A glutamate at the end of a helix, one of four acidic residues in a row, marks this site on the BRCT domain of DNA ligase 4 from Cryptococcus neoformans var. neoformans serotype D. Beside it runs a loop that mixes leucines with more acids. The binder was a 120-residue nanobody, and both chains are numbered sequentially, without an antibody numbering scheme.

Target: DEDRIFYHLAFYIDTAKNAAVNGLESSSPSFDTQERLVKVEKLLIENGGRVARSISDPKLTHIIMDDEDSRRYVELTRKTAMPKRKHIVTPKWVEDCVDEETLLDEDLYKP

Starting nanobody: QVQLQESGGGLVQPGGSLRLSCAASGSPISGGRPGWYRQAPGKQREQVATILRHGKTLYADSVKGRFTISRDNAKNTVYLQMNSLKPEDTAVYYCNARERMGYGAFPESWGQGTQVTVSS

Predicted structure:
Amino acid sequence: DEDRIFYHLAFYIDTAKNAAVNGLESSSPSFDTQERLVKVEKLLIENGGRVARSISDPKLTHIIMDDEDSRRYVELTRKTAMPKRKHIVTPKWVEDCVDEETLLDEDLYKP
Amino acid sequence: QVQLQESGGGLVQPGGSLRLSCAASGSPISGGRPGWYRQAPGKQREQVATILRHGKTLYADSVKGRFTISRDNAKNTVYLQMNSLKPEDTAVYYCNARERMGYGAFPESWGQGTQVTVSS
Repeated sequence: DEDRIFYHLAFYIDTAKNAAVNGLESSSPSFDTQERLVKVEKLLIENGGRVARSISDPKLTHIIMDDEDSRRYVELTRKTAMPKRKHIVTPKWVEDCVDEETLLDEDLYKP
Repeated sequence: QVQLQESGGGLVQPGGSLRLSCAASGSPISGGRPGWYRQAPGKQREQVATILRHGKTLYADSVKGRFTISRDNAKNTVYLQMNSLKPEDTAVYYCNARERMGYGAFPESWGQGTQVTVSS
């Protein structure tokens, strides 16, 4: 377990479905964006990550969202600031972590 | 433990170029993911470039197309070629081969860095 890439990490993936369940503002993401986010959810689970049901999960560590939605970025930053700021990153971070077989610094993957 | 020493900074006009060097000792830099970071006065330190183990390079949006990170494993050295410099690139530049500690933590130890000043 502790050798798996995303061990001990909890993720909110900002698909249209998850956004609706969590009461986030409506958006019109492309089909390709939604498909990529769903694929990334599978990669996270397969590599030891826990997918959080709620953006209010107290153990949440990361938020995965589309790189072209600046309004959603502001909304998620605001709504997940407590108790501690979360890493908000694009799906590319997950894909690169899997390719590199290790957890990568989030800094260059911000939307 | 690896020790890193930055050099190559200086004063340059907008549009100019500089090449920064980062000499490593103690451990081979080829085993890590070396990167360059910068900190402007009053701002948070930010990562500007890194080399992944498989050779892929990543850049902050603000420097893409202008900066190139590279390494010379024989010299145990990492470079940052900075072209088309802008005043907003003014900062102290640091190299680091950061490896994650624990659950997403990184070491907080930094050297003195090398000053880059881009002044019109």

All structures and binding changes here were predicted by a computational model, not observed in an experiment. Mutated residues always belong to the nanobody, and the partners they touch belong to the target.

The first candidate combined Leu58→Ile in CDR2 with Arg100→Leu and Tyr103→Trp in CDR3. Leu58 had rested on target Tyr109, and Tyr103 on Tyr7 and His8. Arg100 had touched Leu103, hydrogen-bonded to the Leu104 backbone and formed a salt bridge with Glu106. Relative to the starting design, the mutations were predicted to strongly disfavor complex formation. No reliable pose emerged, though leucine could not have kept arginine's polar bonds.

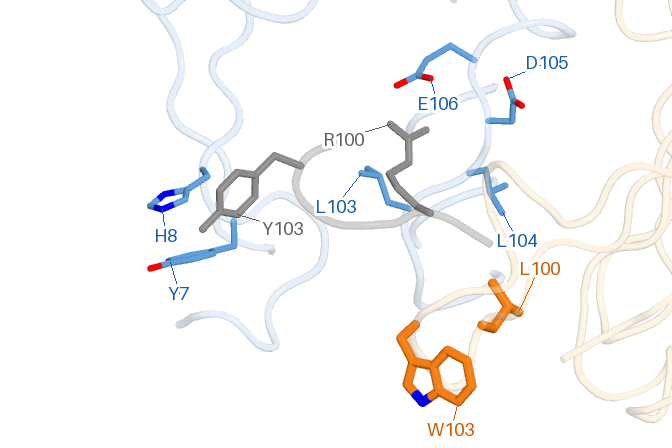
Tyr103→Trp and Arg100→Leu overlaid on the earlier pose near target Tyr7, His8, Leu104 and Glu106, with old side chains gray, new ones orange and target residues blue. Only one of the repeated predictions is pictured each time, with dashes for its possible hydrogen bonds; the text goes by what most predictions agree on, which may be fewer bonds.

Arg33→Val in CDR1 came with His54→Arg in CDR2 and Tyr103→Ser. Arg33 had paired with target Glu100 and leaned on Leu104, His54 had hydrogen-bonded to Glu100, and Tyr103 had lain against Tyr7 and His8. The computed outcome was a much more stable complex, and this became the running best. Val33 packed against Glu100 and Leu104, Arg54 formed a salt bridge with Asp99, and Ser103 touched Asp3. The nanobody's Tyr37 and Arg53 also gained hydrogen bonds, to Asp105 and the Asp99 backbone respectively. A compact valine may have let the surfaces settle together, but the three mutations share the credit.

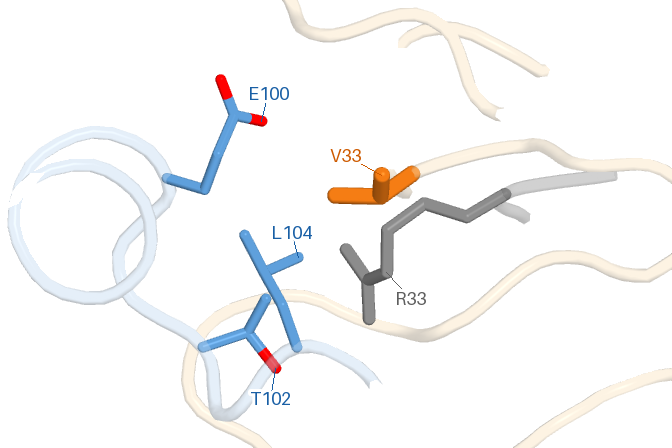
Arg33→Val beside target Glu100, Thr102 and Leu104.

Val33→Leu, Arg53→Tyr and Arg54→Leu followed. Val33 had touched target Glu100 and Leu104, Arg53 had bonded to Asp99, Glu100 and Glu101, and Arg54 had paired with Asp99. The set was predicted to be detrimental to binding. Leu33 touched only Leu104, Tyr53 kept just a backbone hydrogen bond to Glu100, and Leu54 lay against Glu100. Removing two positive charges beside the acidic run probably hurt.

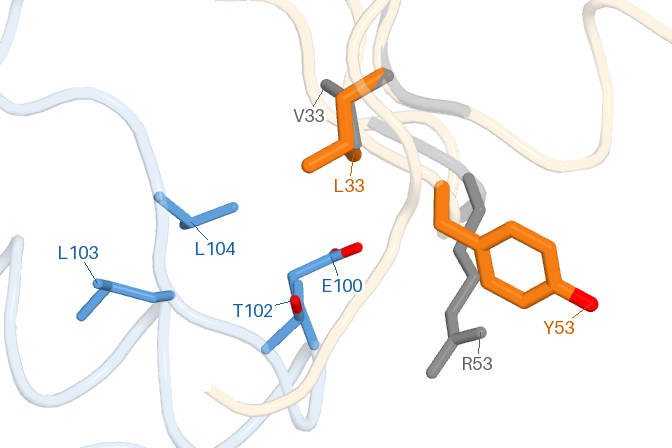
Arg53→Tyr and Val33→Leu near target Glu100 and Leu104, with the old binder overlaid on the new pose.

Arg98→Trp, Met101→Asn and Ser103→Gln all fell in CDR3. Arg98 had hydrogen-bonded to the backbone of target Leu103, Met101 had grazed Glu101, and Ser103 had touched Asp3. In the model, this variant engaged the target less strongly than the running best. None of the new residues held a steady contact, suggesting that CDR3 had lost part of its grip.

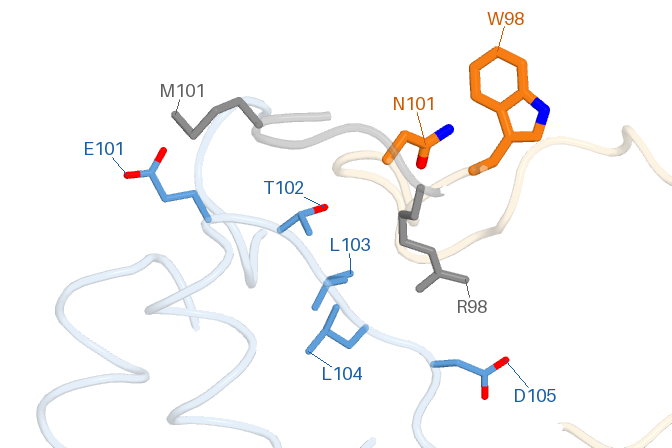
Arg98→Trp and Met101→Asn along the target loop from Glu101 to Asp105.

Thr50→Ser, Leu52→Phe and Phe106→Tyr changed residues that had, respectively, brushed target Leu108, packed on Asp96 and Glu100, and covered Thr102 and Leu103. The predicted effect on binding was highly unfavorable. Phe52 additionally reached Leu104, but Ser50 and Tyr106 made no lasting contact, and the nanobody's Arg54 lost its salt bridge. Tyrosine's hydroxyl may have been a poor fit where a plain ring had sat.

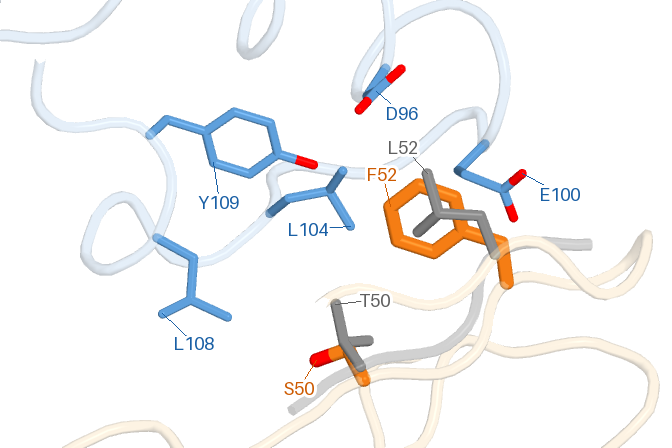
Leu52→Phe and Thr50→Ser near target Asp96, Glu100, Leu104 and Leu108.

Next came Val33→Met, Arg100→His and Phe106→Met. Val33 had sat against target Glu100 and Leu104, Arg100 had by now paired with Glu100, and Phe106 had covered Thr102 and Leu103. Compared with the running best, the modelled complex was heavily disfavored. Its pose was too uncertain to read, though a short, mostly neutral histidine would struggle to replace the salt bridge.

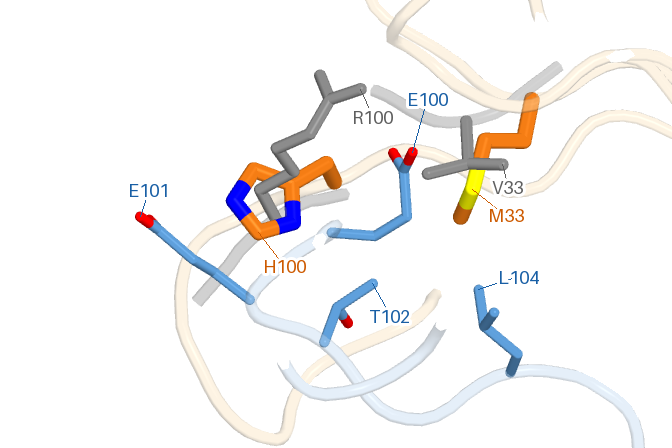
Arg100→His and Val33→Met around target Glu100, Glu101 and Leu104.

Leu52→Arg, Arg53→Asn and Arg98→Ile replaced the residue resting on target Asp96 and Glu100, the one bonded to Asp99 through Glu101, and the one holding the Leu103 backbone. The calculation showed a sharply destabilized complex, again with no dependable pose. A new arginine near the acids apparently could not make up for what was removed.

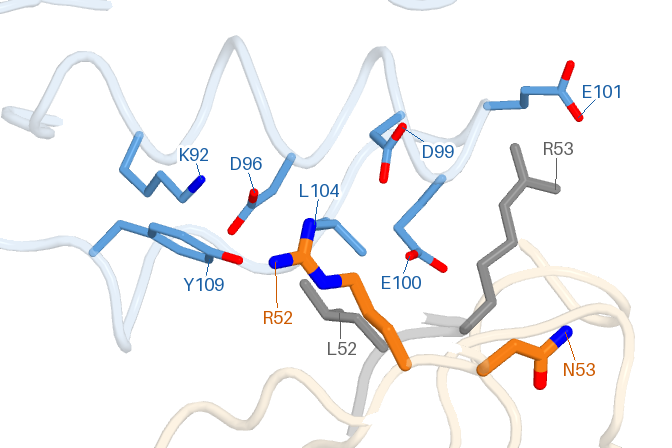
Leu52→Arg and Arg53→Asn overlaid on the earlier pose near target Asp96, Asp99, Glu100 and Glu101.

Thr50→Ile and Gly104→Arg accompanied another Arg53→Tyr. Thr50 had skimmed target Leu108, Gly104 had skimmed Glu2 and Leu103, and Arg53 had gripped the acidic run. This combination was expected to be very detrimental to binding. Ile50 packed on Leu108 and Arg104 on Asp3, but Tyr53 again kept only its backbone bond, and the nanobody's Val33 lost both partners. The added packing seemingly counted for less than these losses.

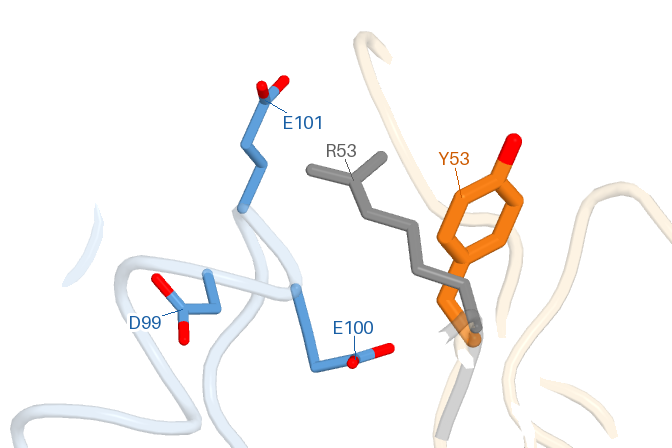
Arg53→Tyr facing target Asp99, Glu100 and Glu101.

Lys56→Asn in CDR2 was tried with Leu58→Asn and Ser103→Gln. Lys56 had paired with target Asp96 while sitting close to the like-charged Lys92. Leu58 had lain on Leu108 and Tyr109, and Ser103 on Asp3. The variant was predicted to engage the target far less strongly. Asn56 lost contact and Gln103 only grazed Asp3, while Asn58 kept its packing and added hydrogen bonds to Lys92 and Tyr109. Those bonds may not have repaid the cost of putting a polar amide on a hydrophobic patch.

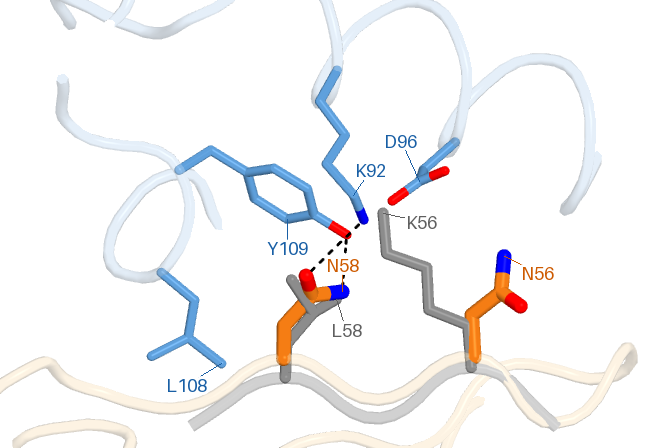
Leu58→Asn and Lys56→Asn near target Lys92, Asp96, Leu108 and Tyr109.

Arg54→Tyr, Lys56→Tyr and Met101→Leu altered the salt bridges to target Asp99 and Asp96 and a glancing contact with Glu101. The computed effect on binding was roughly neutral, and the running best stayed. Tyr54 had no steady partner, Tyr56 packed on Lys92, and Leu101 packed on Glu101. Either the two salt bridges were worth little, or the new packing and relief from charge repulsion offset their loss.

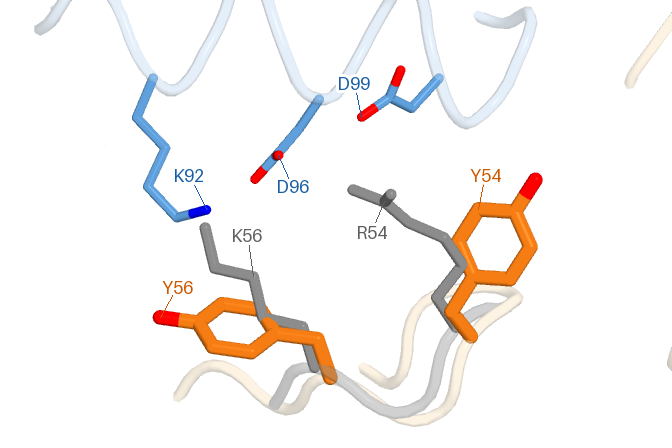
Lys56→Tyr and Arg54→Tyr beside target Lys92, Asp96 and Asp99.

Arg53→Asn returned with Arg98→Ser and Ser103→Asp, at positions that had held the target's acidic run, Leu103 and Asp3, respectively. Relative to the running best, the model disfavored this complex. The pose shifted, leaving Asn53 with only its backbone bond to Glu100, Ser98 without a partner and Asp103 barely reaching His8. Losing two arginines and adding an acid probably suited this negative surface poorly.

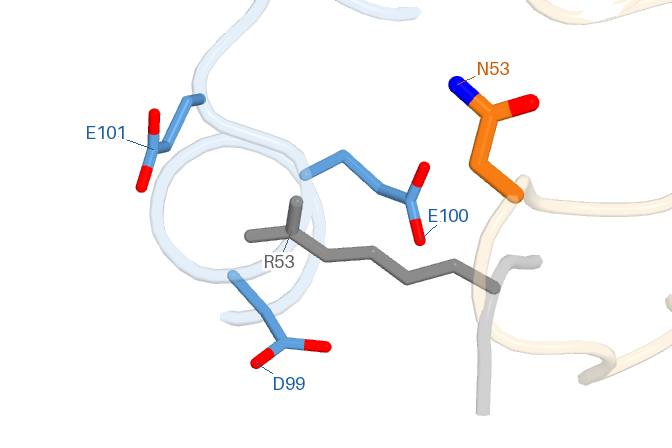
Arg53→Asn opposite target Asp99, Glu100 and Glu101.

Arg53→Lys, Leu58→Ser and Phe106→Tyr changed the contacts with target Asp99 through Glu101, with Leu108 and Tyr109, and with Thr102 and Leu103. The predicted outcome was severe destabilization. Without a trustworthy pose the cause was unclear, but keeping the charge at position 53 did not protect the combination.

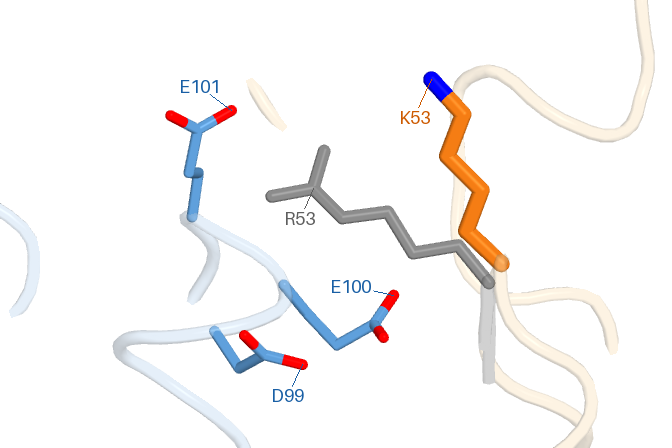
Arg53→Lys overlaid on the earlier pose beside target Asp99, Glu100 and Glu101.

Lys56→Gln was combined with Arg100→Lys and Gly102→Ser. Lys56 had sat between target Asp96 and Lys92, Arg100 had bonded to Glu100, and Gly102 had no steady partner. These mutations were predicted to be beneficial for binding, and all three were carried forward in a new running best. Gln56 hydrogen-bonded to Lys92, Lys100 packed on Glu101, and Ser102 stayed free. The nanobody's Arg53 switched its salt bridge from Glu101 to Glu100, and its Met101 reached Ile5. Turning a repulsion into a hydrogen bond plausibly helped, though no mutation was tested alone.

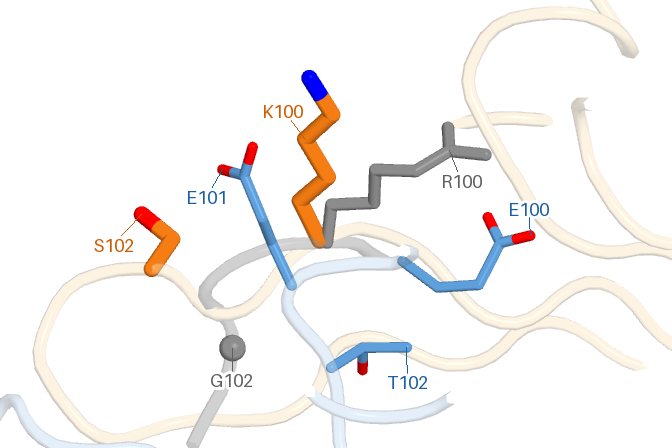
Arg100→Lys and Gly102→Ser near target Glu100, Glu101 and Thr102.

On that background came Arg54→Ser, Glu99→Leu and Phe106→Tyr. Arg54 now only brushed target Glu100, Glu99 made a backbone hydrogen bond to Thr102, and Phe106 packed on Ile5, Thr102 and Leu103. The modelled variant engaged the target less strongly than the running best. Ser54 still brushed Glu100, Leu99 lost contact, and Tyr106 traded Ile5 and Leu103 for a hydrogen bond to Glu101. The nanobody's Met101 also left Ile5, so CDR3 had probably given up useful hydrophobic packing.

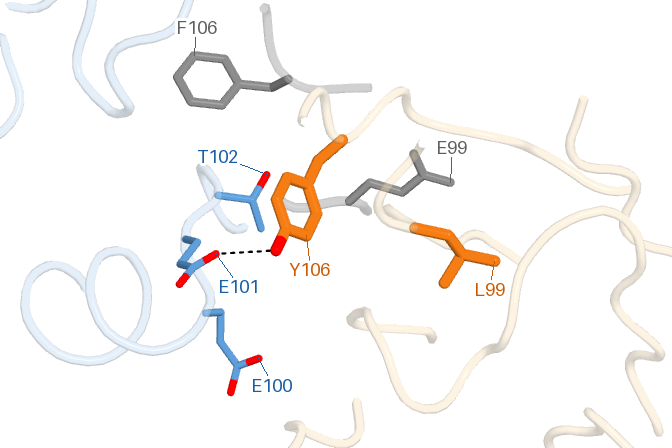
Phe106→Tyr and Glu99→Leu near target Glu100, Glu101 and Thr102, with the old binder overlaid on the new pose.

Arg53→Lys, Gln56→His and Lys100→Asn replaced residues that had bonded to target Asp99 and Glu100, bonded to Lys92, and packed on Glu101, respectively. The expected effect on binding was strongly unfavorable. Lys53 hydrogen-bonded to Glu100 and Thr102 but formed no salt bridge, His56 lost Lys92, and Asn100 barely met Thr102. Lysine may be unable to span the acidic run as arginine's broad tip can.

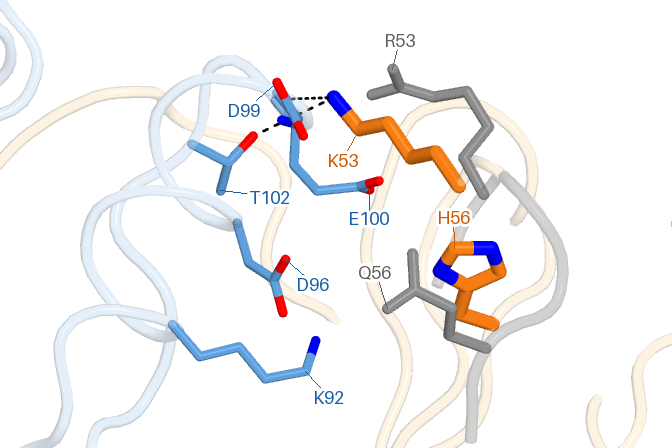
Arg53→Lys and Gln56→His near target Lys92, Asp99, Glu100 and Thr102.

Val33→Ile and Leu58→Pro were joined by the reversal Lys100→Arg. Val33 had touched target Glu100 and Leu104, Leu58 had touched Leu108 and Tyr109, and Lys100 had touched Glu101. Against the running best, complex formation was predicted to suffer greatly. Ile33 lost Leu104, Pro58 lost Tyr109, and Arg100 only grazed Thr102. Proline may also have distorted the CDR2 strand.

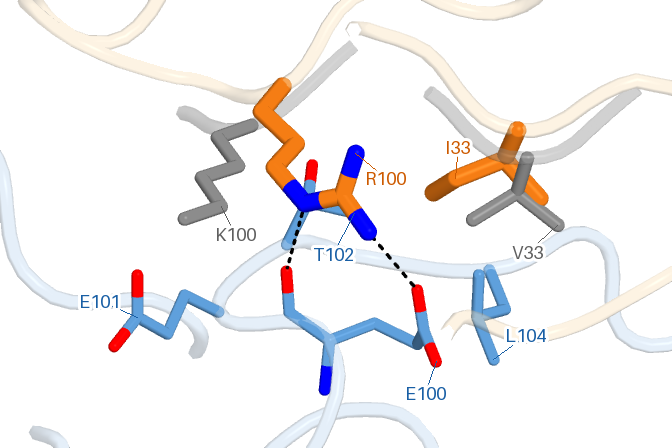
Lys100→Arg and Val33→Ile around target Glu100, Glu101, Thr102 and Leu104.

Leu58→Val, Met101→Leu and Phe106→His swapped three hydrophobic residues. Leu58 had covered target Leu108 and Tyr109, Met101 had lain along Asp3, Arg4 and Ile5, and Phe106 had touched Ile5, Thr102 and Leu103. The computed complex was greatly destabilized. Val58 kept both partners, Leu101 lost Asp3, and His106 retained only Leu103. Since Met101→Leu had appeared in a neutral candidate, the smaller residues at 58 and 106 were likelier causes.

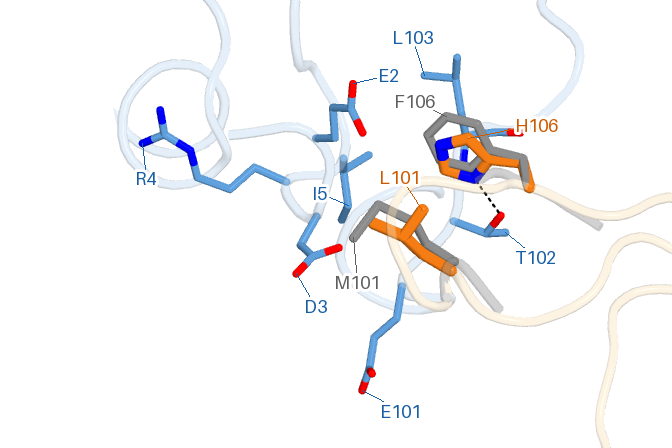
Met101→Leu and Phe106→His near target Asp3, Arg4, Ile5, Thr102 and Leu103.

Leu52→Asn, Gln56→Tyr and Phe106→Trp changed the packing on target Asp96 and Glu100, the bond to Lys92, and the contacts with Ile5, Thr102 and Leu103. The trio was predicted to be highly detrimental to binding, and no pose could be trusted. Tyr56 had featured in that same neutral candidate, which points tentatively to the polar Asn52 or the bulky Trp106.

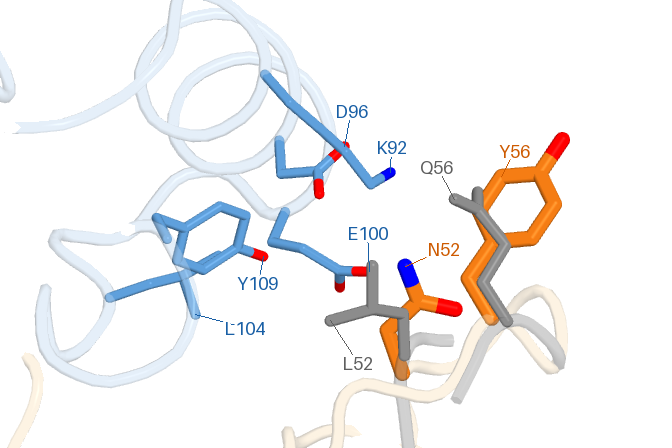
Leu52→Asn and Gln56→Tyr overlaid on the earlier pose near target Lys92, Asp96 and Glu100.

Leu58→Gln, Tyr59→Asp and Ser103→Ile altered the packing on target Leu108 and Tyr109 and light touches on Leu108 and Asp3. The variant was expected to engage the target far less strongly than the running best. No convincing pose was found, but a polar residue at 58 and another acid would plausibly suit this surface badly.

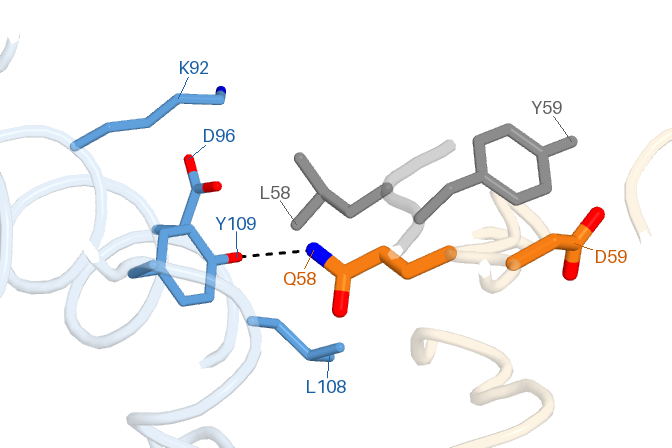
Leu58→Gln and Tyr59→Asp near target Lys92, Leu108 and Tyr109.

The best design overall carried Arg33→Val, His54→Arg and Tyr103→Ser, followed by Lys56→Gln, Arg100→Lys and Gly102→Ser. It was predicted to bind far better than the start, with a confidently modelled interface.

Final nanobody: QVQLQESGGGLVQPGGSLRLSCAASGSPISGGVPGWYRQAPGKQREQVATILRRGQTLYADSVKGRFTISRDNAKNTVYLQMNSLKPEDTAVYYCNAREKMSSGAFPESWGQGTQVTVSS

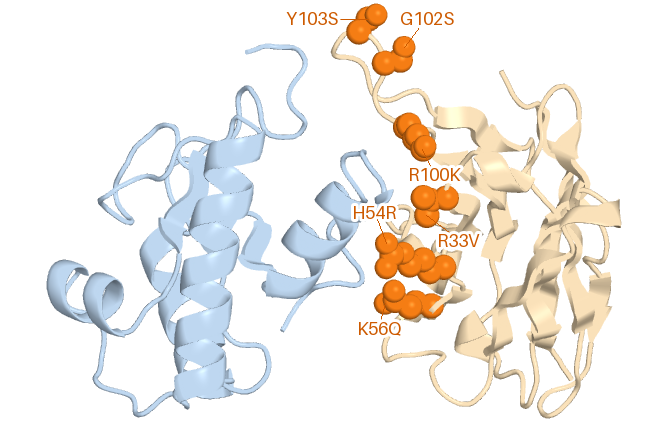
The whole final complex, with the target pale blue, the nanobody pale orange and side chains that differ from the start as orange spheres.

For this target, the predictions favor a few well-placed polar bonds surrounded by snug hydrophobic packing, though mutations always came in threes and single preferences remain inferences. On the polar side, they favor nanobody Arg53 against target Asp99 and Glu100, Arg98 on the Leu103 backbone, a neutral glutamine at 56 facing Lys92, and lysine at 100 beside Glu101. Framework Tyr37 supplied a hydrogen bond to target Asp105.

For packing, they favor a small valine at nanobody position 33 against target Glu100 and Leu104, Leu52 on Asp96 and Glu100, Leu58 on Leu108 and Tyr109, and Met101 and Phe106 around Ile5. Every candidate that replaced Leu52, Arg53, Leu58, Arg98 or Phe106 was predicted to bind worse, even with a close chemical relative. The predictions also argue against enlarging Val33, adding acids to the nanobody, or trading its hydrophobic contacts for extra hydrogen bonds.